# Fitting a Helical Minibinder to a Phosphoribosyl Transferase

A protein surface that mixes greasy loops with charged helices poses a double problem. A binder must cover the nonpolar side chains closely, yet it must also accommodate the polar groups that lose their water as the surfaces meet. Here a 93-residue minibinder faced such a site on a phosphoribosyl transferase. All structures and binding effects described below came from computation, and none was measured.

Target sequence: MIKGLNWLSTLMELKVNSEKAAGVCVACLHPNAINGLCDACQHDLPVNHWSCKACALPLPWAANNHLCGQCLTDPPPFSRAVIPWRYQFPVDSIIGRYKYNRQRKFARPLIAGLGQQLETQLAAGHLPRPDLLIPAPMHPQRRRSRGFNQAQEIAEELGSRLGVPVASGLVRRTRKARSQRELNRDERLKNLQGLFQLQGKVPMKVAIVDDVVTTGATARTLAGLLAQHGARDIQIWALARTPG

Starting binder sequence: SKLEKEIKKRLKELEKMMEKLKKQLKEYKGLDEPDKKLEKKIKKTEDEVEKEIIDIFKLAAKAEPEVRDAANPRLRSLAHEMHRDVLDVFVNN

Here is the predicted structure of the unmutated complex.
């Protein structure tokens, strides 16, 4: 047993073990990457420091403890979003490669970063622990071409890390889809709202998981449906947020 | 040094390979319909570029710190440029 505190020795042991499993950096190809990113690319990640308290939309520095304009005027059915990065270089490139190559390894460093932030906030009592993770549903056409749902993979990794179950079959897309060309404006709005069905009861505390939040429309729509079916504390967890 | 000279030589060749890749990507983006033969050429060139970048990183790791510290940011920049250029054609188009 090592006498006294030796932080340098502990850090070197962790590095050695990681280097034995280390590979090529998913962003820059440096061959000495730990957990998928080299140190330089890790430092380049665009952190989402100042953001809307509800939807994590990036805000100016002076906007402490603020809601964005949309969340002020039209409060969302979710209470909080945890989104560590802005959808900018190199995060947008890493997520793009994840989608293009269809392999978990390309997203793993970003998922680990989100997981670490969630663990810290849960342990500090800053977030309620959800009873269930719900992956955002994927458009069926993209599901067929990719063979997998990125939101599902992210949710499974986070659920395993945090000890939270991930929904299976709770949110489904309807099997029949009407042609949008046959629908008027009001019918198109109902058709979009009716594209998803819940197949069971929803716990009071849930988190919706996605890879990127853009306008927040999917998050608002799904969170509204969950609230109508029993959810009272709904969070949004995602890798990246598009600036406004 | 001999290793520094080799690294500089291979960086120049890598830049030529990058220009070749850029030309192939520009040609592909300009097509009305996908061309599987050109897609194969692009993939082959991309693989060659990736291998060369990794090999130069390995050479730089053996070099003196001054040489390594000069080469590594250049290699990172070229890798990022290649990935962005490929994604712009096959993901964002």
């Amino acid at each position: 047993m090592i006498k006294g505190l030796n932080w340098l020795s502990t850090l070197m042991e962790l590095k050695v073990n990681s280097e034995k499993a280390a590979g090529v950096c998913v962003a820059c190809l440096h061959p000495n990457a730990i957990n998928g990113l080299c140190d330089a690319c890790q430092h380049d990640l665009p952190v989402n420091h100042w953001s809307c308290k509800a939807c994590a939309l990036p805000l100016p520095w002076a906007a402490n403890n603020h809601l964005c304009g949309q969340c002020l005027t039209d409060p969302p059915p979710f209470s909080r979003a945890v989104i560590p990065w802005r959808y900018q270089f190199p995060v947008d490139s890493i997520i793009g490669r994840y989608k293009y190559n269809r392999q978990r390894k390309f997203a793993r460093p970003l998922i680990a970063g989100l997981g670490q932030q969630l663990e810290t906030q849960l342990a500090a009592g800053h977030l309620p622990r959800p009873d269930l993770l719900i992956p955002a549903p994927m458009h069926p056409q993209r599901r067929r071409s990719r063979g997998f749902n990125q939101a599902q993979e992210i949710a499974e990794e986070l659920g395993s890390r945090l000890g939270v179950p991930v929904a299976s079959g709770l949110v489904r897309r309807t099997r029949k889809a009407r042609s949008q060309r046959e629908l008027n404006r009001d019918e198109r709005l109902k058709n979009l709202q009716g594209l998803f069905q819940l197949q069971g009861k929803v716990p009071m505390k849930v988190a919706i998981v996605d890879d990127v939040v853009t306008t927040g429309a999917t998050a608002r729509t799904l969170a509204g449906l969950l609230a109508q079916h029993g959810a009272r504390d709904i969070q949004i967890w995602a890798l990246a947020r598009t600036p406004g | 040094s001999k290793l520094e000279k080799e690294i500089k030589k291979r960086l120049k060749e890598l830049e030529k390979m990058m220009e070749k890749l850029k030309k192939q990507l520009k040609e592909y983006k300009g097509l009305d319909e996908p061309d599987k033969k050109l897609e194969k050429k692009i993939k082959k060139t991309e693989d060659e570029v990736e291998k060369e970048i990794i090999d130069i990183f390995k050479l730089a790791a053996k070099a003196e710190p001054e040489v390594r510290d000069a080469a590594n940011p250049r290699l990172r920049s070229l890798a990022h440029e290649m990935h962005r250029d490929v994604l712009d054609v096959f993901v964002n188009n």

The site comprised a target loop running from Val24 to Pro31, a second loop bearing Phe89, and helical stretches presenting Asp44, Arg97 and Tyr100. Binder helices 2 and 3 lay across it. Every substitution was made in the binder, and each mutant was built from, and compared with, the best design so far.

## The face that met the target loops

In the calculations, the combination of Ile53Val, Phe57Pro, Arg76Glu and Ala79Ser appeared to compromise binding severely. No reliable complex emerged, so only the original contacts offered clues. Binder Ile53, Phe57 and Ala79 had all touched target Leu29, while Arg76 had formed a salt bridge with target Asp44. Proline could have disrupted helix 2, and glutamate could have repelled Asp44, but the four effects could not be separated. The starting design was retained.

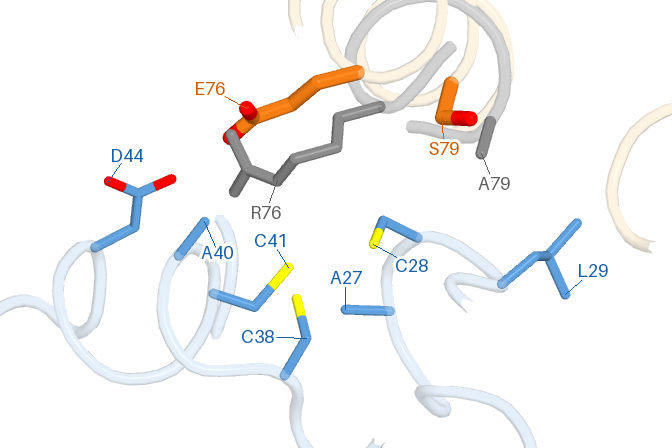
Arg76Glu and Ala79Ser are laid onto the earlier pose near target Cys28, Leu29 and Asp44, with old side chains gray, new ones orange and target residues blue. Here and below, any dashes link polar atoms that lie close in one sampled model; the text follows the consensus of the predictions, so the two can differ.

With His80Tyr, in helix 3, predicted binding held steady. Histidine had packed against target Ala27, Cys28 and Phe89 and hydrogen-bonded to the Ala27 backbone. Tyrosine gave up that bond but kept the packing and extended it to target Cys41 and Pro90. The gains and losses may have cancelled, and the substitution was not kept.

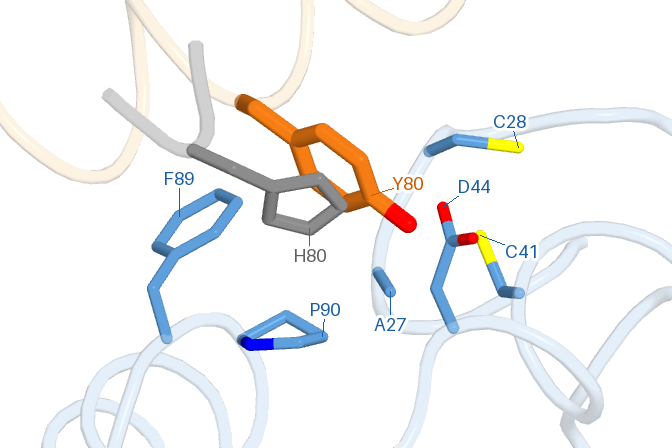
His80Tyr is shown with target Ala27, Cys28, Cys41, Phe89 and Pro90.

Together, Asn72Gln, Arg76Phe, Leu87Met and Phe90Met were predicted to be very harmful to binding. Again the mutant could not be placed on the target with confidence. Binder Asn72 had only grazed target His30, but Leu87 and Phe90 had both rested on target Tyr100, and phenylalanine at position 76 could not pair with target Asp44. Several losses along helix 3 were therefore plausible, and the mutant was discarded.

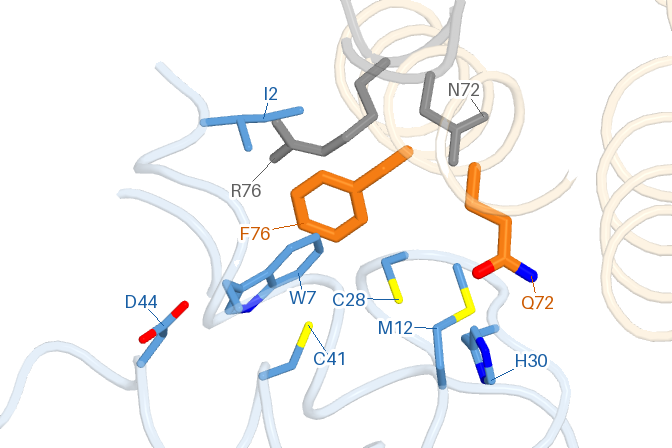
Arg76Phe and Asn72Gln are shown with target residues including Cys28, His30, Cys41 and Asp44.

## Around target Cys28 and Leu29

The binder with Ala79Met was expected to bind far less avidly than the best design so far. Methionine touched the same target residues as alanine, Cys28 and Leu29, but the binder shifted on the target. This part of helix 3 probably lay too close to the loop to accept a long side chain, even a nonpolar one. Alanine stayed.

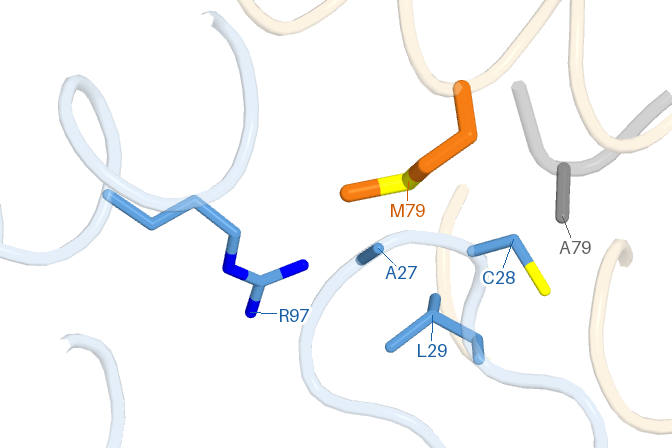
Ala79Met is shown with target Ala27, Cys28, Leu29 and Arg97.

For Ala79Glu, computed binding was also much lower. Glutamate kept the packing on target Cys28 and Leu29 and added a salt bridge to target Arg97, yet the binder moved again. The ion pair apparently could not repay the cost of fitting a longer, charged group against the loop, and the substitution was dropped.

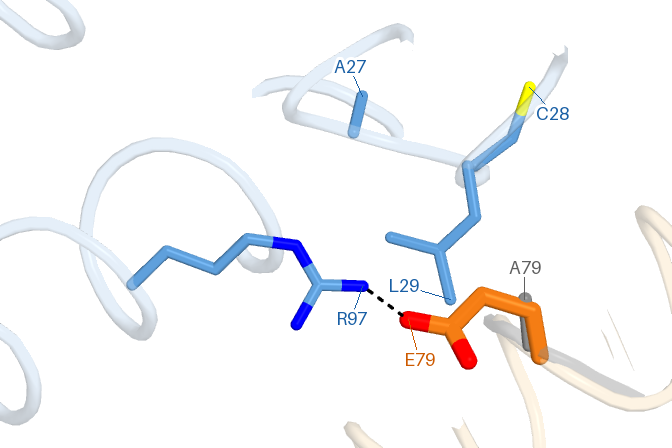
Ala79Glu is shown near target Cys28, Leu29 and Arg97, with the old binder laid onto the new pose.

In the model, Glu50Tyr, Ile53Phe, His80Met and Phe90Trp together appeared to weaken binding greatly. Binder Tyr50 and Phe53 still touched target Leu29, but position 50 lost its salt bridge to target Arg97, and Met80 retained only its packing on target Phe89. In the shifted complex, Trp90 lay against target Met1 instead of Tyr100, which binder Leu87 also abandoned. The added bulk may have prevented the original fit, although no single substitution could be blamed. None was kept.

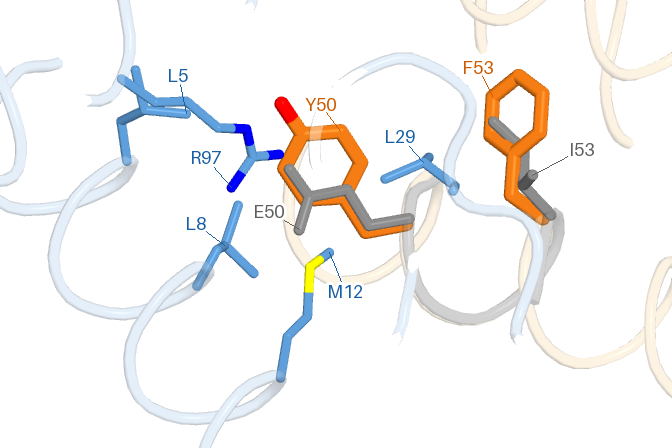
Glu50Tyr and Ile53Phe are shown near target Met12, Leu29 and Arg97, with the old binder laid onto the new pose.

For Phe57Leu, in helix 2, the predicted verdict was much worse binding. The phenyl ring had spanned target Leu29, His30 and Pro31, whereas leucine reached only His30. Some contacts appeared elsewhere, but binder Ile54 lost target Val24, and Leu87 lost target Gly96 and Arg97. Hydrophobicity alone was evidently insufficient, which suggested that the loop needed the breadth of a ring. Phenylalanine remained.

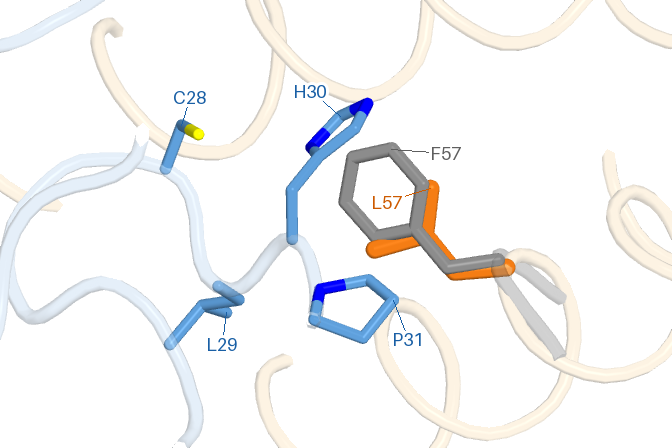
Phe57Leu is shown near target Leu29, His30 and Pro31, with the old binder laid onto the new pose.

For binding to the target, Ala79Thr was predicted to be beneficial. Threonine preserved the packing on target Cys28 and Leu29 and added a hydrogen bond to the Cys28 backbone. Shorter than methionine or glutamate, it probably supplied a polar partner without pushing the helix away. Binder His83 lost contact with target Leu29 in all three single mutants at position 79, so that loss could not explain their different outcomes. This mutant became the best design so far.

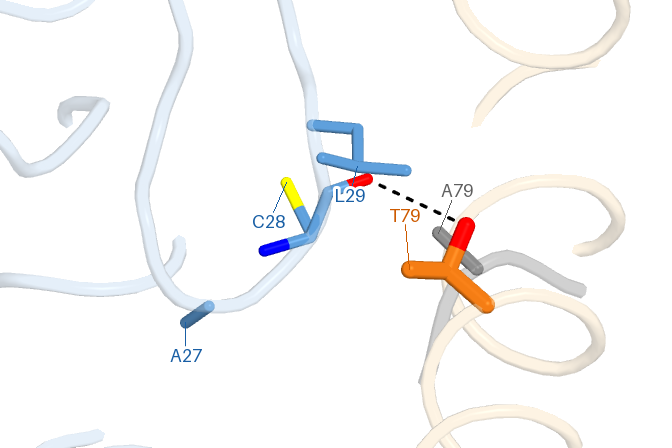
Ala79Thr is shown with target Ala27, Cys28 and Leu29.

## Between the target loop and the Arg97 helix

A binder carrying Lys43Val, Glu46Phe, His83Gln and Leu87Phe was expected to bind less avidly than the Thr79 design. In that design, binder Glu46 had paired with target Arg97 and hydrogen-bonded to Tyr100, while His83 had bonded to both Arg97 and the Ala27 backbone. In the shifted mutant, Val43 and Phe46 met target Leu14, Gln83 bonded to target Lys15 and the Val26 backbone, and Phe87 lay against target Asp92 and Ser93. Binder Glu50 also lost its salt bridge. The new contacts seemed a poor exchange for those around Arg97, and the set was rejected.

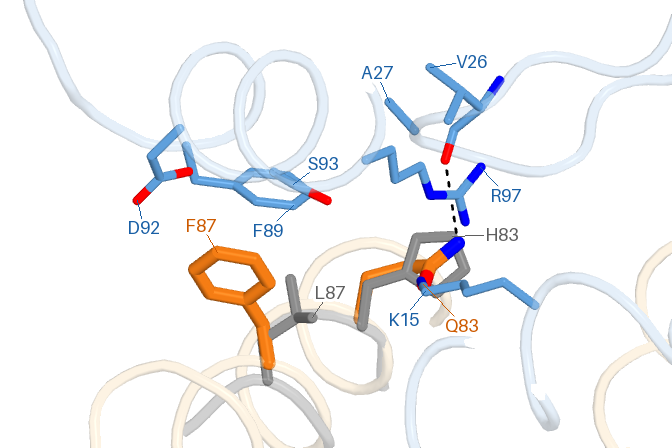
His83Gln and Leu87Phe are shown near target Lys15, Val26, Asp92, Ser93 and Arg97, with the old binder laid onto the new pose.

For Phe57Tyr, His80Arg, His83Phe and Leu87Ile together, predicted binding was higher. Binder Tyr57 kept an aromatic ring on target Leu29, His30 and Pro31 and added a hydrogen bond to the Cys28 backbone. Phe83 traded the hydrogen bonds of histidine for packing across target Ala27, Leu29 and Arg97. Arg80 and Ile87 touched less than their predecessors, retaining only target Phe89 and Gly96, respectively, and Glu46 lost its salt bridge to target Arg97. Better coverage of the loop may have outweighed these losses, but the credit belonged to the group. All four were carried forward with Thr79.

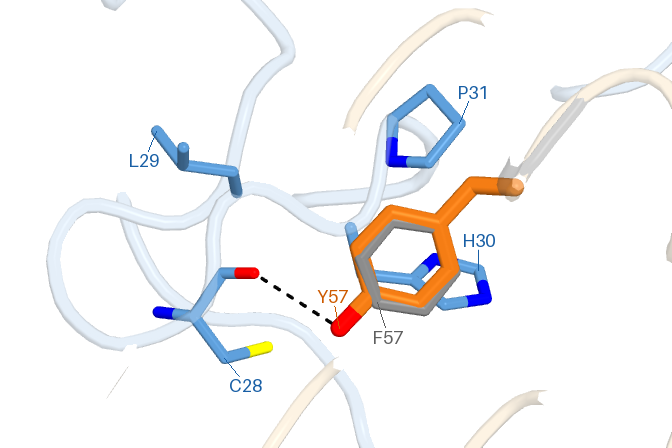
Phe57Tyr is shown near target Cys28, Leu29, His30 and Pro31, with the old binder laid onto the new pose.

## Along binder helices 2 and 1

As modelled, Glu46Asp, Glu50Val, Ile54Thr and Lys58Ile jointly appeared to undermine binding severely. Position 46 lost its hydrogen bond to target Tyr100, and Val50 could not form the salt bridge to target Arg97. Thr54 and Ile58 made no lasting contact where their predecessors had touched target Val24 and Pro31. The binder shifted, and even Thr79 lost its bond to the target backbone. Shortening or polarizing so many side chains along helix 2 probably loosened it, and the mutant was set aside.

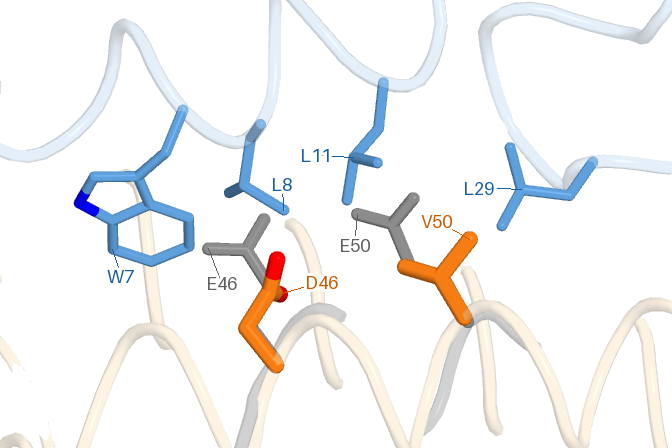
Glu50Val and Glu46Asp are shown near target Trp7, Leu8, Leu11 and Leu29, with the old binder laid onto the new pose.

The computed verdict on Ile54Val was essentially unchanged binding. Valine, another branched hydrophobic residue, still packed against target Val24, so the extra carbon of isoleucine seemed dispensable. With nothing gained, Ile54 stayed.

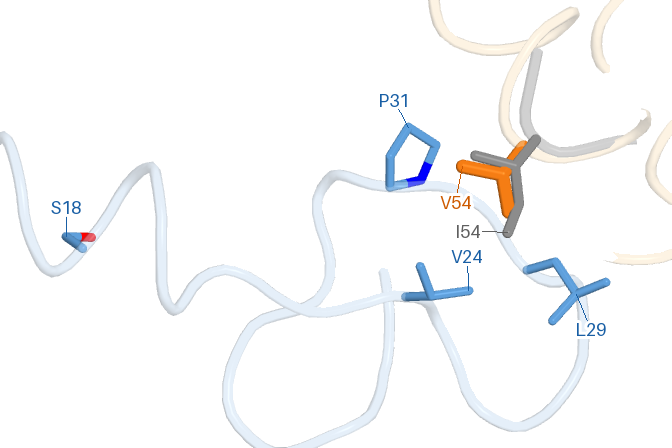
Ile54Val is shown with target Ser18, Val24, Leu29 and Pro31.

Gly30Ala, in helix 1, was predicted to be inconsequential for binding. Alanine generally favors a helix more than glycine does, but neither residue made steady contact with the target. The substitution was not adopted.

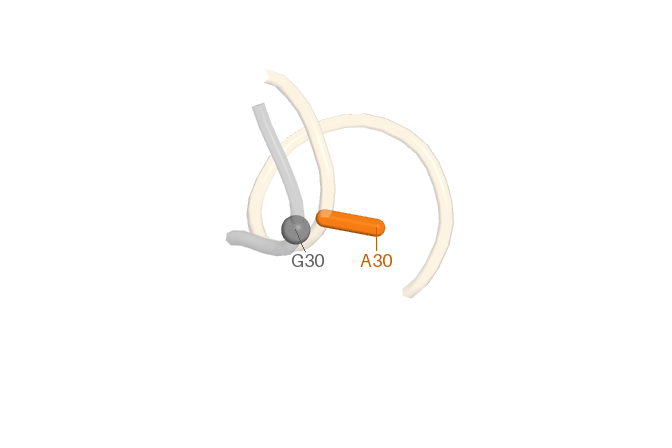
Gly30Ala is shown with no target residue close enough to be drawn.

The binder with Tyr28Glu was expected to bind about as avidly as the best design so far. Tyrosine had made no persistent target contact, whereas glutamate formed a salt bridge with target Arg143. An ion pair at the edge of an interface competes with water, which may explain why it brought no clear gain. Tyr28 was retained.

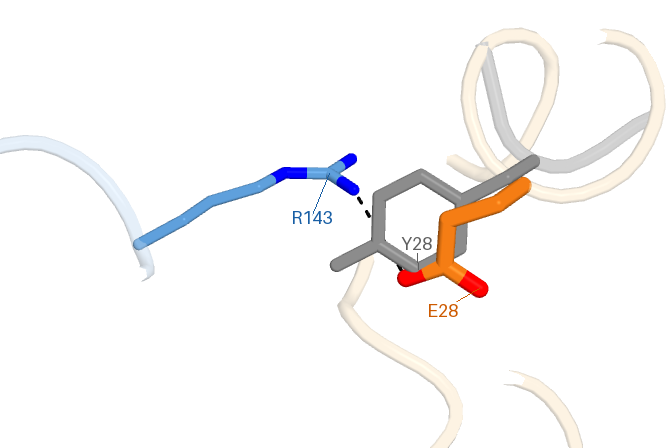
Tyr28Glu is shown with target Arg143.

## Around target Tyr100

For the set Glu46Ile, Thr79Trp, Phe83Trp and Phe90Tyr, modelled binding was far lower. Ile46 packed on target Tyr100 without the former hydrogen bond. Trp79 bonded to the backbone of target Ala27 instead of Cys28, Trp83 left the loop for the helix bearing Arg97, and Tyr90 stayed on Tyr100 while gaining a backbone hydrogen bond with target Arg146. Despite these contacts, the binder moved, and Ile54 and Val91 lost their original partners. Crowding at position 79 would have agreed with the methionine result, but it was not isolated here. The set was discarded.

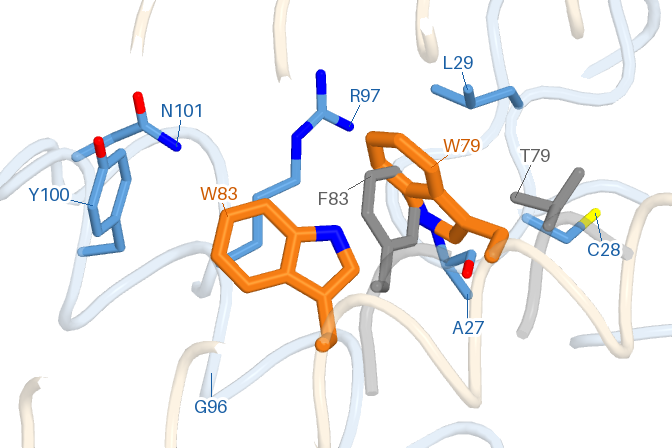
Phe83Trp and Thr79Trp are shown with target residues including Ala27, Cys28, Leu29, Arg97 and Tyr100.

In the calculations, Phe90Glu appeared to compromise binding severely. Glutamate still touched target Tyr100 and also met Leu5, but the complex rearranged, breaking the bonds from binder Glu46 to Tyr100 and from Glu50 to target Arg97. A carboxylate was probably a poor replacement for a nonpolar ring that had helped hold this end of helix 3 in place. Phe90 remained.

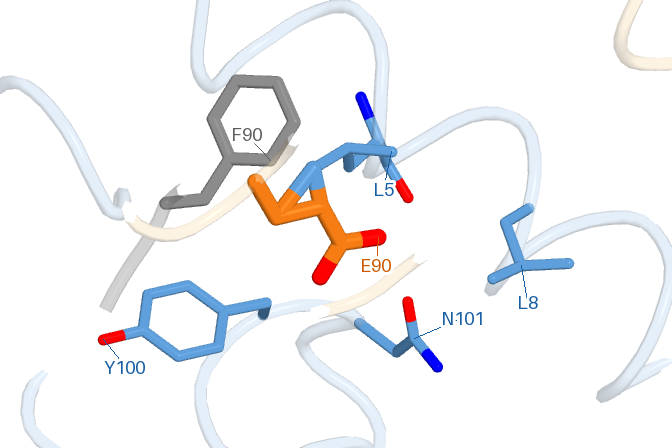
Phe90Glu is shown with target Leu5, Leu8, Tyr100 and Asn101.

For Ile54Ser, Tyr57Met, Phe83Tyr and Phe90His combined, the predicted verdict was much worse binding. Ser54 lost target Val24, and Met57 lost both Pro31 and the bond to the Cys28 backbone. Tyr83 kept only target Arg97, while His90 remained on Tyr100. The binder shifted, and a new salt bridge from its Arg80 to target Asp44 did not rescue it. The thinner coverage of the loop resembled that seen with Leu57, although any of the four might have contributed. None was kept.

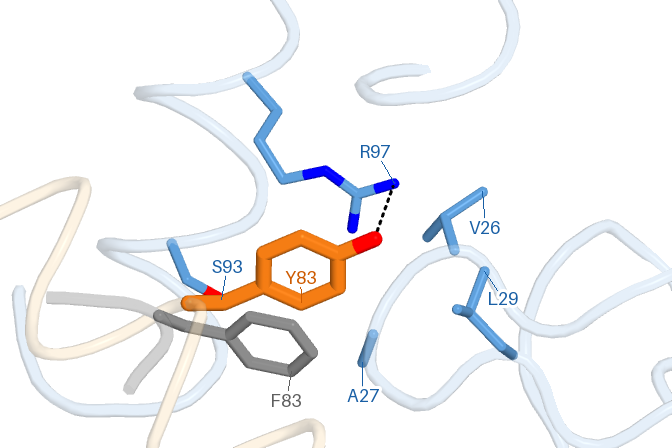
Phe83Tyr is shown with target Val26, Ala27, Leu29, Ser93 and Arg97.

## The surface of binder helix 1

For binding to the target, Glu19Ala was predicted to make little difference. Neither side chain had a lasting target contact, so removing the charge presumably left the interface undisturbed. Glu19 stayed.

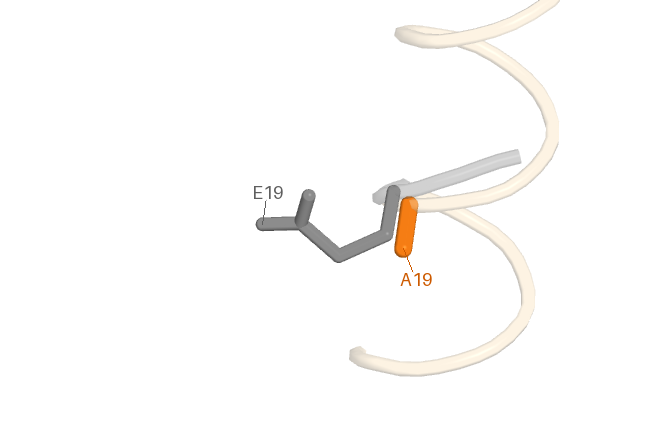
Glu19Ala is shown with no target residue near enough to appear.

## The interface as a whole

The best design overall carried Phe57Tyr, Ala79Thr, His80Arg, His83Phe and Leu87Ile. It was predicted to bind better than the starting design, and its interface was modelled with confidence.

Final binder sequence: SKLEKEIKKRLKELEKMMEKLKKQLKEYKGLDEPDKKLEKKIKKTEDEVEKEIIDIYKLAAKAEPEVRDAANPRLRSLTREMFRDVIDVFVNN

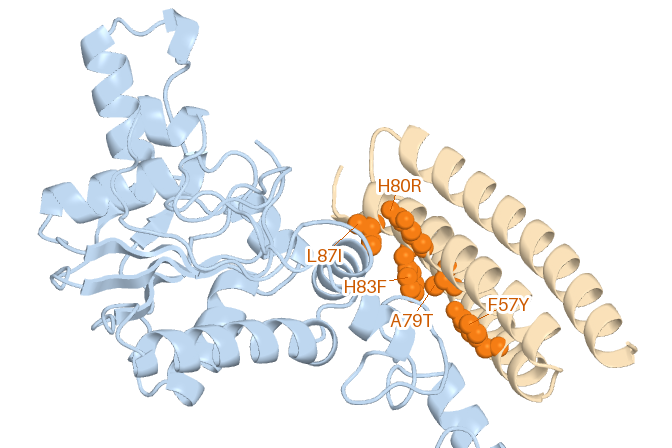
The whole final complex is shown with the target pale blue, the binder pale orange and the side chains that differ from the start as orange spheres.

The predictions favored close coverage of the target loop from Ala27 to Pro31. Binder position 57 called for an aromatic ring and position 79 for a compact side chain, with tyrosine and threonine each hydrogen-bonding to the target Cys28 backbone. Phe83 spanned the loop and target Arg97, although its benefit, like that of Tyr57, Arg80 and Ile87, was seen only in combination. Nonpolar residues completed the face: Ile53 on target Leu29, isoleucine or valine at position 54 on Val24, and Phe90 with Val86 and Val91 on Tyr100.

The favored design also kept binder Glu50 paired with target Arg97, Arg76 with target Asp44, and Glu46 with target Tyr100, though none of these was tested alone. The tested positions in helix 1 offered little. The predictions argued most clearly against long side chains at position 79, loss of the ring at position 57, a negative charge at position 90, and new contacts bought by displacing the binder from its original seat.